# Side-chain replacements in a minibinder against a RelE/ParE family toxin

A tyrosine on a β-strand is the lone aromatic residue in the site considered here, a largely helical surface of a type II toxin-antitoxin system RelE/ParE family toxin from a Chloroflexota bacterium. All structures and outcomes below are computed, and none is measured.

Target sequence: MPEVVYYETARGHEPVAVYVERLGRSGDKRDVAAILDLIVELEDRGSALRMPDARIIDRNARIFELRPRSHRIAYAEHGGCYVLLHAWRKQSQHLDRRALATAQRRLADWRDRHGEER

Starting minibinder, 91 residues: MKAEEYFRIFIVLLLKMDKDQREKFIEYVGEKSGDADKVKEVFEKKSEAEVMRFVAKLLKKLIKKYKDNPEKGLKIIKEIAVEAMRIEREQ

Predicted structure:
């Protein structure tokens, strides 16, 4: 079963982890509970997770998003893990192109640094 | 109240606890889930977000363990709730 991990830059920064931590300190703690609920559900169910909880947002790169309350978390599978790439607050019903671009860039960075088997 | 509804309540309570209270609660949950050795490991390598994810996994594991015996599941959930309130009131 794939484990869930937070995306980490080469310098060790974890943007999704920081997003969740900030929300827990100064935001709505119910949002954090919903986020953690879906992260654990992703680890348990993997590709069985569907709308309204998850959907594909890039078919070529196979990037998906979790949908806890007003938040979105982009993720992709790599090396037997679900990598949580980017978190943001939903702005509209349409796909956020900047959020997708961020997730695409981070996925490429992760794969470049971790290889196929790591 | 269903057992899974307690999951989110426990996370909210955990987020209101200070560091010492949080550690006591997580140790308690780890004993209930049979993961006391993993609790030690997590505290050594912890970002707050990693600790939060870890305890969420323990709580879900407990809820799942008793899904075929919901009365025992609710008993365990009530015991956790009592301990959470005791810890919150101590300091």
């Amino acid at each position: 079963m794939p484990e869930v991990v937070y995306y980490e830059t080469a310098r060790g920064h974890e943007p999704v982890a920081v997003y969740v931590e900030r929300l827990g300190r100064s935001g709505d703690k119910r949002d954090v509970a919903a986020i953690l609920d879906l992260i654990v559900e992703l680890e348990d169910r993997g590709s069985a997770l569907r709308m309204p909880d998850a959907r594909i947002i890039d078919r070529n790169a196979r990037i998906f998003e979790l949908r806890p309350r007003s938040h979105r978390i982009a993720y992709a599978e790599h090396g037997g893990c679900y990598v949580l790439l980017h978190a943001w607050r939903k702005q509209s019903q349409h796909l956020d192109r900047r959020a997708l671009a961020t997730a695409q860039r981070r996925l490429a960075d992760w794969r470049d640094r971790h290889g196929e088997e790591r | 109240m269903k057992a899974e509804e307690y999951f989110r309540i426990f996370i909210v309570l955990l987020l209101k606890m200070d560091k010492d209270q949080r550690e006591k609660f997580i140790e308690y949950v780890g004993e209930k889930s049979g993961d006391a050795d993993k609790v030690k490991e997590v505290f050594e390598k912890k970002s707050e977000a990693e600790v939060m994810r870890f305890v969420a996994k323990l709580l879900k594991k407990l809820i799942k363990k008793y899904k075929d015996n919901p009365e025992k599941g609710l008993k365990i959930i009530k015991e956790i709730a009592v301990e959470a309130m005791r810890i919150e009131r101590e300091q």

Each candidate carries replacements in the binder and is compared with its parent, the best design so far.

## Val29→Ile

Val29→Ile is superior by the score. Neither side chain at this helix 2 position keeps contact with the target, so direct contacts do not explain the result. Elsewhere, binder Lys64 gains a salt bridge to target Glu41, while some packing is lost. This candidate becomes the parent.

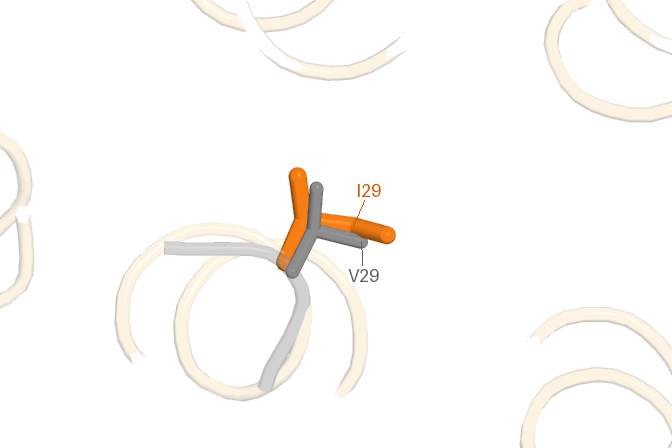
Val29→Ile, with the old side chain gray and the new one orange; target residues, blue in close-ups, are too distant to appear here. Throughout, dashed lines are the polar contacts of just the one model drawn; a bond that most other predictions lack is treated as absent in the text.

## Leu15→Phe

Leu15→Phe is predicted to diminish binding sharply. The ring, on helix 1, keeps leucine's contacts with target Lys29 and Val32 and reaches Gly24, but binder Arg8 loses its salt bridge to target Asp37. In this parent, the new shape may pull the helix out of position.

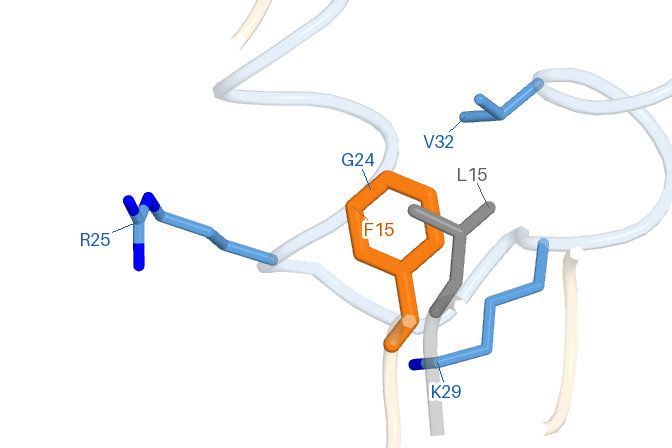
Leu15→Phe beside target Gly24, Arg25, Lys29 and Val32.

## Leu15→Phe and Lys16→Gln

Pairing Leu15→Phe with Lys16→Gln gives a candidate far inferior by the score. Gln16 only grazes target Lys29, against which the lysine rests in the parent. Phe15 sits as before, and the bridge from binder Arg8 to target Asp37 is again missing.

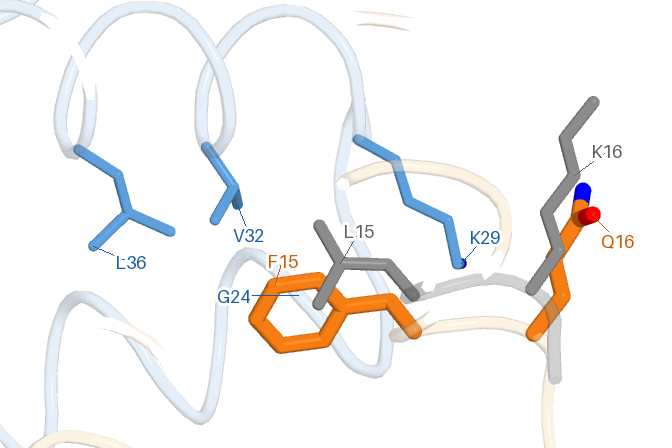
Leu15→Phe and Lys16→Gln with target Gly24, Lys29, Val32 and Leu36.

## Val12→Gln, Lys16→Ala, Glu48→Asp and Lys57→Tyr

Together, Val12→Gln, Lys16→Ala, Glu48→Asp and Lys57→Tyr are predicted to diminish binding greatly. In the parent, the first two positions lie against target Lys29, the third meets Glu21 and the fourth forms a salt bridge with Glu43. The candidate cannot be placed reliably, so its contacts are unknown.

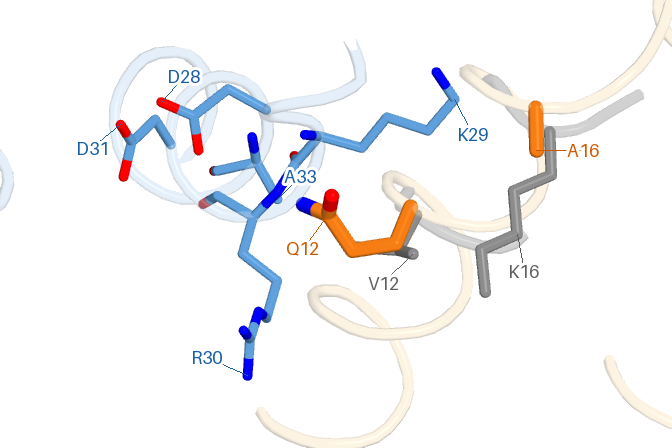
Val12→Gln and Lys16→Ala, laid onto the parent's pose, near target Lys29, Arg30 and Ala33.

## Arg8→Leu

With Arg8→Leu in helix 1, the design is far inferior by the score. Arginine lies across target Ala33 and Ala34 and pairs with Asp37, whereas leucine touches only Lys29. Giving up the charge pair without enough compensation is a likely cause.

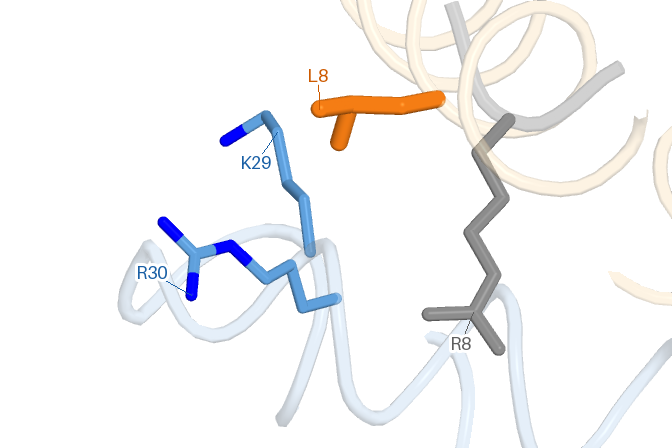
Arg8→Leu near target Lys29 and Arg30, with the old binder laid onto the new pose.

## Ser47→Asn, Glu48→Tyr, Lys57→Ala and Lys60→Val

The combination of Ser47→Asn, Glu48→Tyr, Lys57→Ala and Lys60→Val is predicted to diminish binding severely. No dependable pose emerges. Removing the helix 4 lysines that pair with target Asp37, Glu41 and Glu43 may contribute, although no replacement is tested separately.

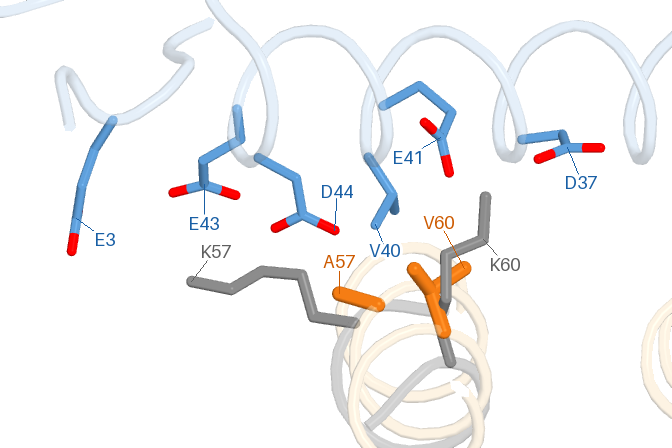
Lys60→Val and Lys57→Ala, laid onto the parent's pose, near target Asp37, Val40, Glu41 and Glu43.

## Ala49→Val

Ala49→Val proves far inferior by the score. Near the start of helix 4, alanine nestles among target Tyr6, Ala17 and Glu21, with backbone hydrogen bonds to Tyr6 and Glu21. Valine touches target Val20 and Glu21 but loses those bonds, suggesting that its branch disturbs this parent's close approach to Tyr6.

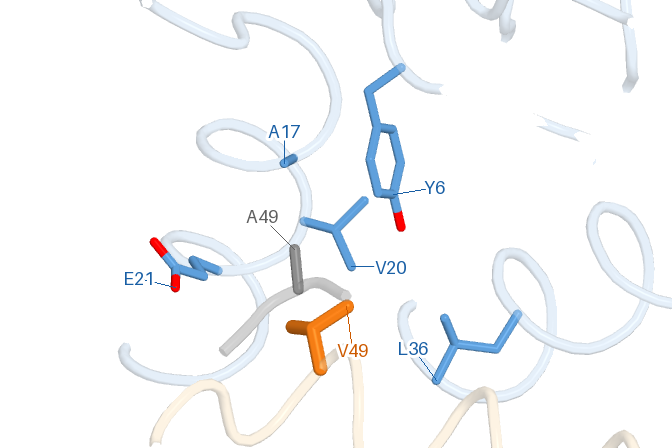
Ala49→Val among target Tyr6, Ala17, Val20 and Glu21.

## Ala49→Met, Ala56→Thr, Lys57→Tyr and Lys64→Glu

A candidate carrying Ala49→Met, Ala56→Thr, Lys57→Tyr and Lys64→Glu is far inferior by the score. Its placement is uncertain. Plausibly, methionine crowds the space beside target Tyr6, while the loss of positive charge leaves helix 4 poorly matched to target Glu41 and Glu43.

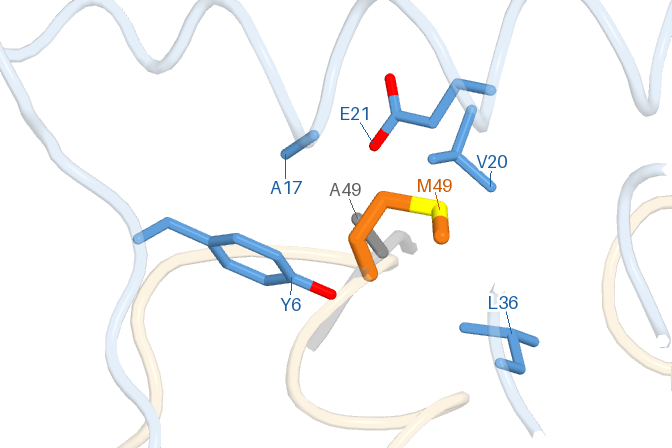
Ala49→Met with target Tyr6, Ala17, Val20 and Glu21.

## Met52→Leu and Arg53→His

Met52→Leu and Arg53→His are jointly predicted to boost binding. Leu52 makes less contact with target Leu36 than methionine does. His53 keeps arginine's packing against target Val4, Tyr6 and Ile39, and trades a bond to the Val4 backbone and a salt bridge with Glu43 for hydrogen bonds to Tyr6 and Glu43. Binder Ala49 meanwhile lets go of target Tyr6. A compact polar ring seems to suit this partly hydrophobic patch, though the effects of the two replacements are not separated. Both pass into the new parent.

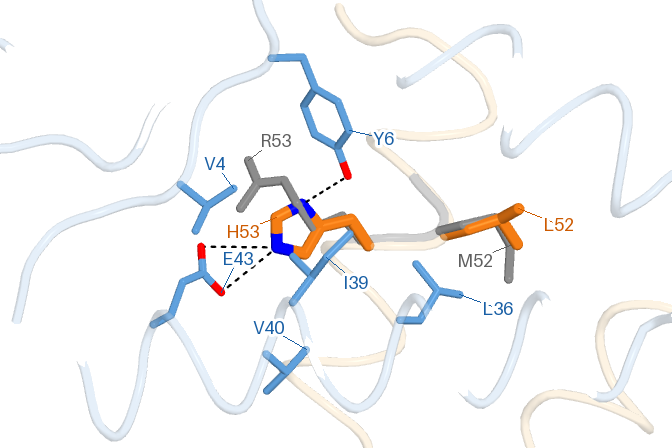
Arg53→His and Met52→Leu with target Val4, Tyr6, Leu36, Ile39 and Glu43.

## Arg8→Ser, Ala49→Ile, His53→Leu and Lys60→Phe

Introducing Arg8→Ser, Ala49→Ile, His53→Leu and Lys60→Phe is predicted to diminish binding strongly. The binder shifts, with Leu53 moving toward target Ala17 and Val20. These positions lose their salt bridges to target Asp37 and Glu41 and their hydrogen bonds to Tyr6, Glu21 and Glu43, which the new packing apparently cannot offset.

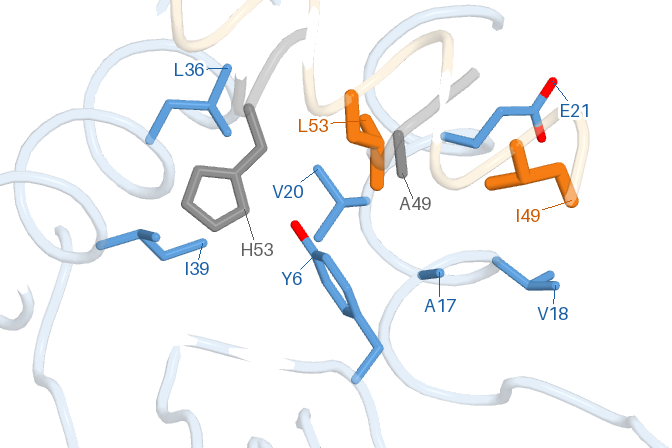
His53→Leu and Ala49→Ile with target Tyr6, Ala17, Val20 and Glu21.

## Phe7→Tyr, Val12→Ala, Glu50→Pro and Lys60→Phe

Phe7→Tyr, Val12→Ala, Glu50→Pro and Lys60→Phe leave the design far inferior by the score. Tyr7 gains a hydrogen bond to target Asp37, but Ala12 loses target Arg30 and Pro50 loses target Tyr6. Phe60 rests on target Val40 and Asp44 without lysine's salt bridges, probably a poor exchange on so acidic a surface.

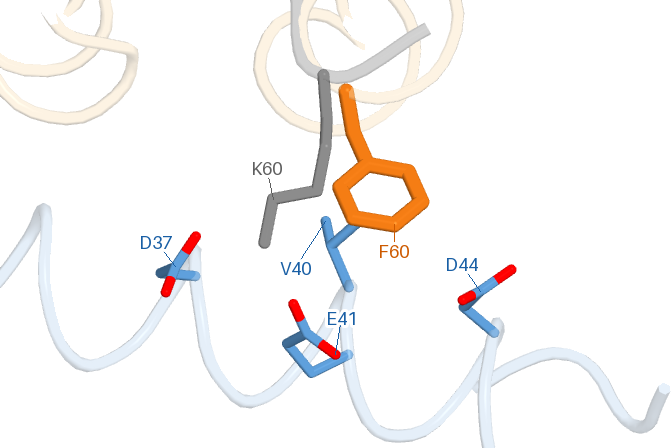
Lys60→Phe facing target Asp37, Val40, Glu41 and Asp44.

## Leu15→Ile, Leu52→Phe, Lys60→Ala and Lys64→Leu

The set Leu15→Ile, Leu52→Phe, Lys60→Ala and Lys64→Leu is predicted to diminish binding greatly. Ile15 adds contact with target Gly24, and Phe52 settles against target Leu36. However, binder positions 8, 60 and 64 lose their salt bridges to the target's Asp37 and Glu41 patch, which may outweigh the added packing.

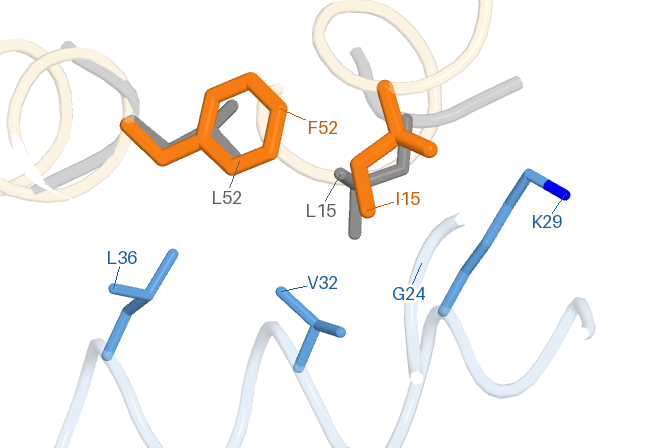
Leu15→Ile and Leu52→Phe with target Gly24, Lys29, Val32 and Leu36.

## Arg8→Leu and Leu15→Phe

Arg8→Leu with Leu15→Phe is inferior by the score. Helix 1 changes partners: position 8 leaves target Asp37 for Lys29 and Arg30, and position 15 leaves target Lys29 and Val32 for Glu21, Gly24 and Arg25. Packing along these long side chains may partly repay the lost salt bridge.

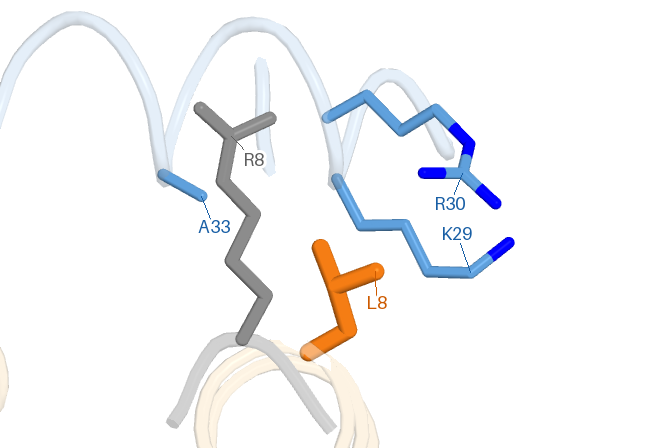
Arg8→Leu near target Lys29, Arg30 and Ala33, with the old binder laid onto the new pose.

## Arg8→Leu, Leu15→Phe, Glu50→His and Lys57→Gln

Combining Arg8→Leu, Leu15→Phe, Glu50→His and Lys57→Gln is predicted to boost binding. Leu8 and Phe15 make the same contacts as in the preceding candidate. On helix 4, His50 stays against target Tyr6 and donates or accepts a hydrogen bond at Glu14, where glutamate had placed a like charge. Gln57 hydrogen bonds to target Glu43 in place of lysine's salt bridge.

Only the helix 4 pair distinguishes this candidate from the preceding one, so together they account for the reversal, perhaps by relieving repulsion at target Glu14. All four replacements are carried forward.

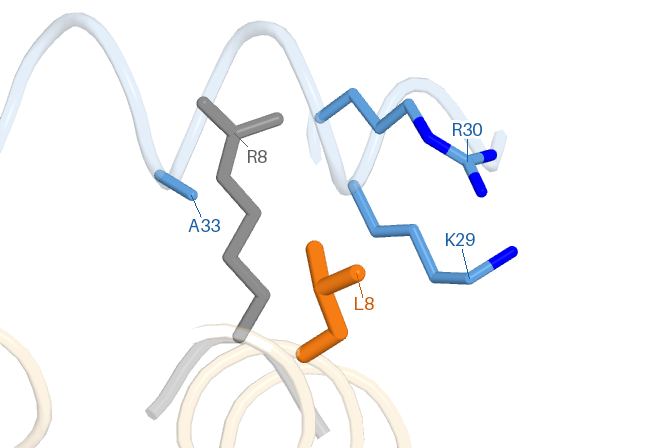
Arg8→Leu beside target Lys29, Arg30 and Ala33, with the old binder superimposed on the new pose.

## Ala49→Val in the current parent

Here Ala49→Val is about level with the parent by the score. Valine retains alanine's packing against target Ala17, Val20 and Glu21, but not its backbone hydrogen bond to Glu21. Position 49 no longer has a contact with target Tyr6 to lose, which may explain the tolerance. The parent keeps alanine.

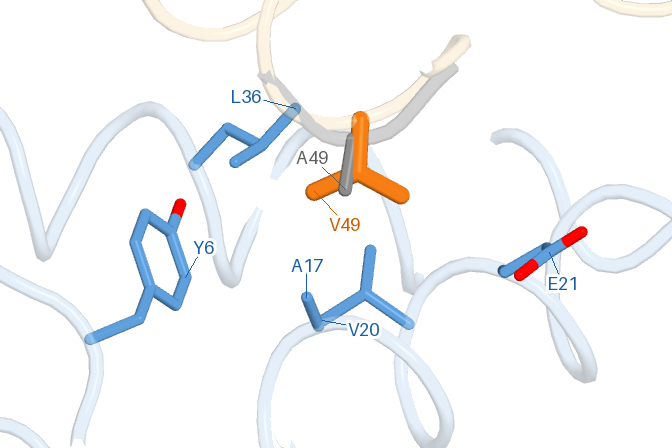
Ala49→Val with target Tyr6, Ala17, Val20 and Glu21.

## Glu48→Pro and Ala49→Val

Predicted binding is essentially unchanged by Glu48→Pro with Ala49→Val. Proline removes both a repulsion from target Glu21 and a salt bridge to Arg25, effects that may cancel. Val49 packs as before, and the parent is retained.

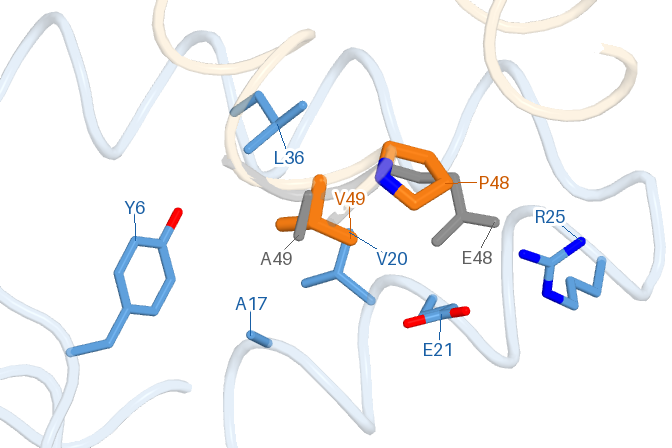
Ala49→Val and Glu48→Pro near target Ala17, Val20, Glu21 and Arg25.

## Phe15→Asp and His53→Ser

The candidate with Phe15→Asp and His53→Ser is far inferior by the score. Asp15 forms a salt bridge with target Lys29 but abandons the ring's contacts with Glu21, Gly24 and Arg25. Ser53 still hydrogen bonds to target Tyr6, yet loses the packing against Tyr6 and Ile39 and the bond to Glu43. The small side chains probably cover too little surface.

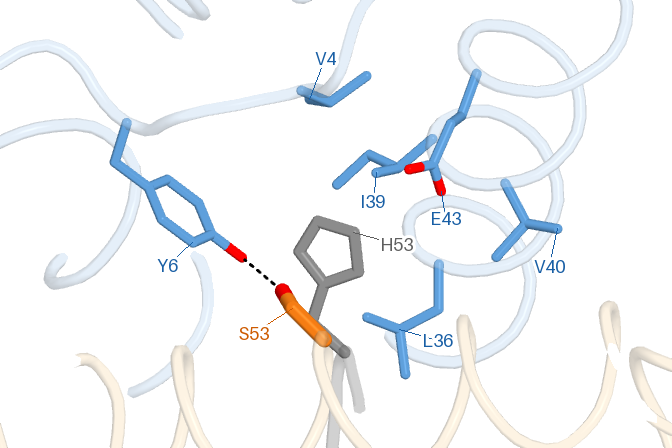
His53→Ser with target Val4, Tyr6, Ile39 and Glu43.

## The resulting design and what the target favors

The best design carries Arg8→Leu, Leu15→Phe, Val29→Ile, Glu50→His, Met52→Leu, Arg53→His and Lys57→Gln, and is far superior to the start by the score. Its interface is predicted with confidence.

Final sequence: MKAEEYFLIFIVLLFKMDKDQREKFIEYIGEKSGDADKVKEVFEKKSEAHVLHFVAQLLKKLIKKYKDNPEKGLKIIKEIAVEAMRIEREQ

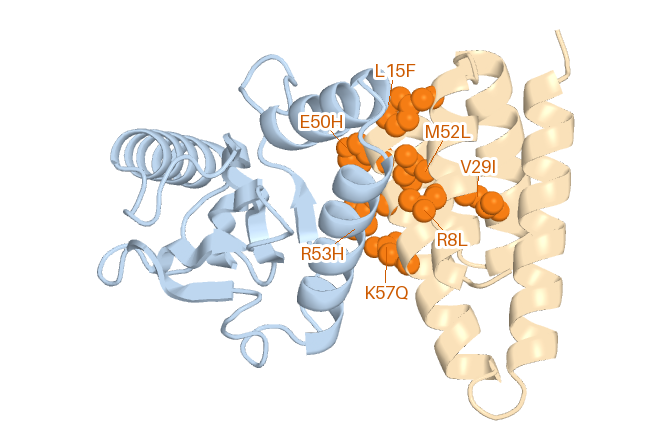
The final complex, with the target pale blue, the binder pale orange and side chains that differ from the start as orange spheres.

The predictions favor a hydrophobic face on binder helix 1, where Phe7, Leu8, Ile11, Val12 and Phe15 cover the target's helical surface from Glu21 to Asp37. Leu8 and Phe15 depend on context: each is unfavorable alone, and they appear in a superior design only alongside His50 and Gln57.

On helix 4, the predictions favor a small residue at position 49 and polar rings at 50 and 53, which lie against target Tyr6 and hydrogen bond to Glu14 and Glu43, respectively. They also favor a hydrogen bond donor at binder position 57 for target Glu43, and lysines at 60 and 64 facing target Glu41 and Asp44. Judging from combined replacements, the changes to avoid are shrinking binder positions 15 and 53, making position 53 purely aliphatic, and exchanging those lysines for hydrophobic or acidic side chains.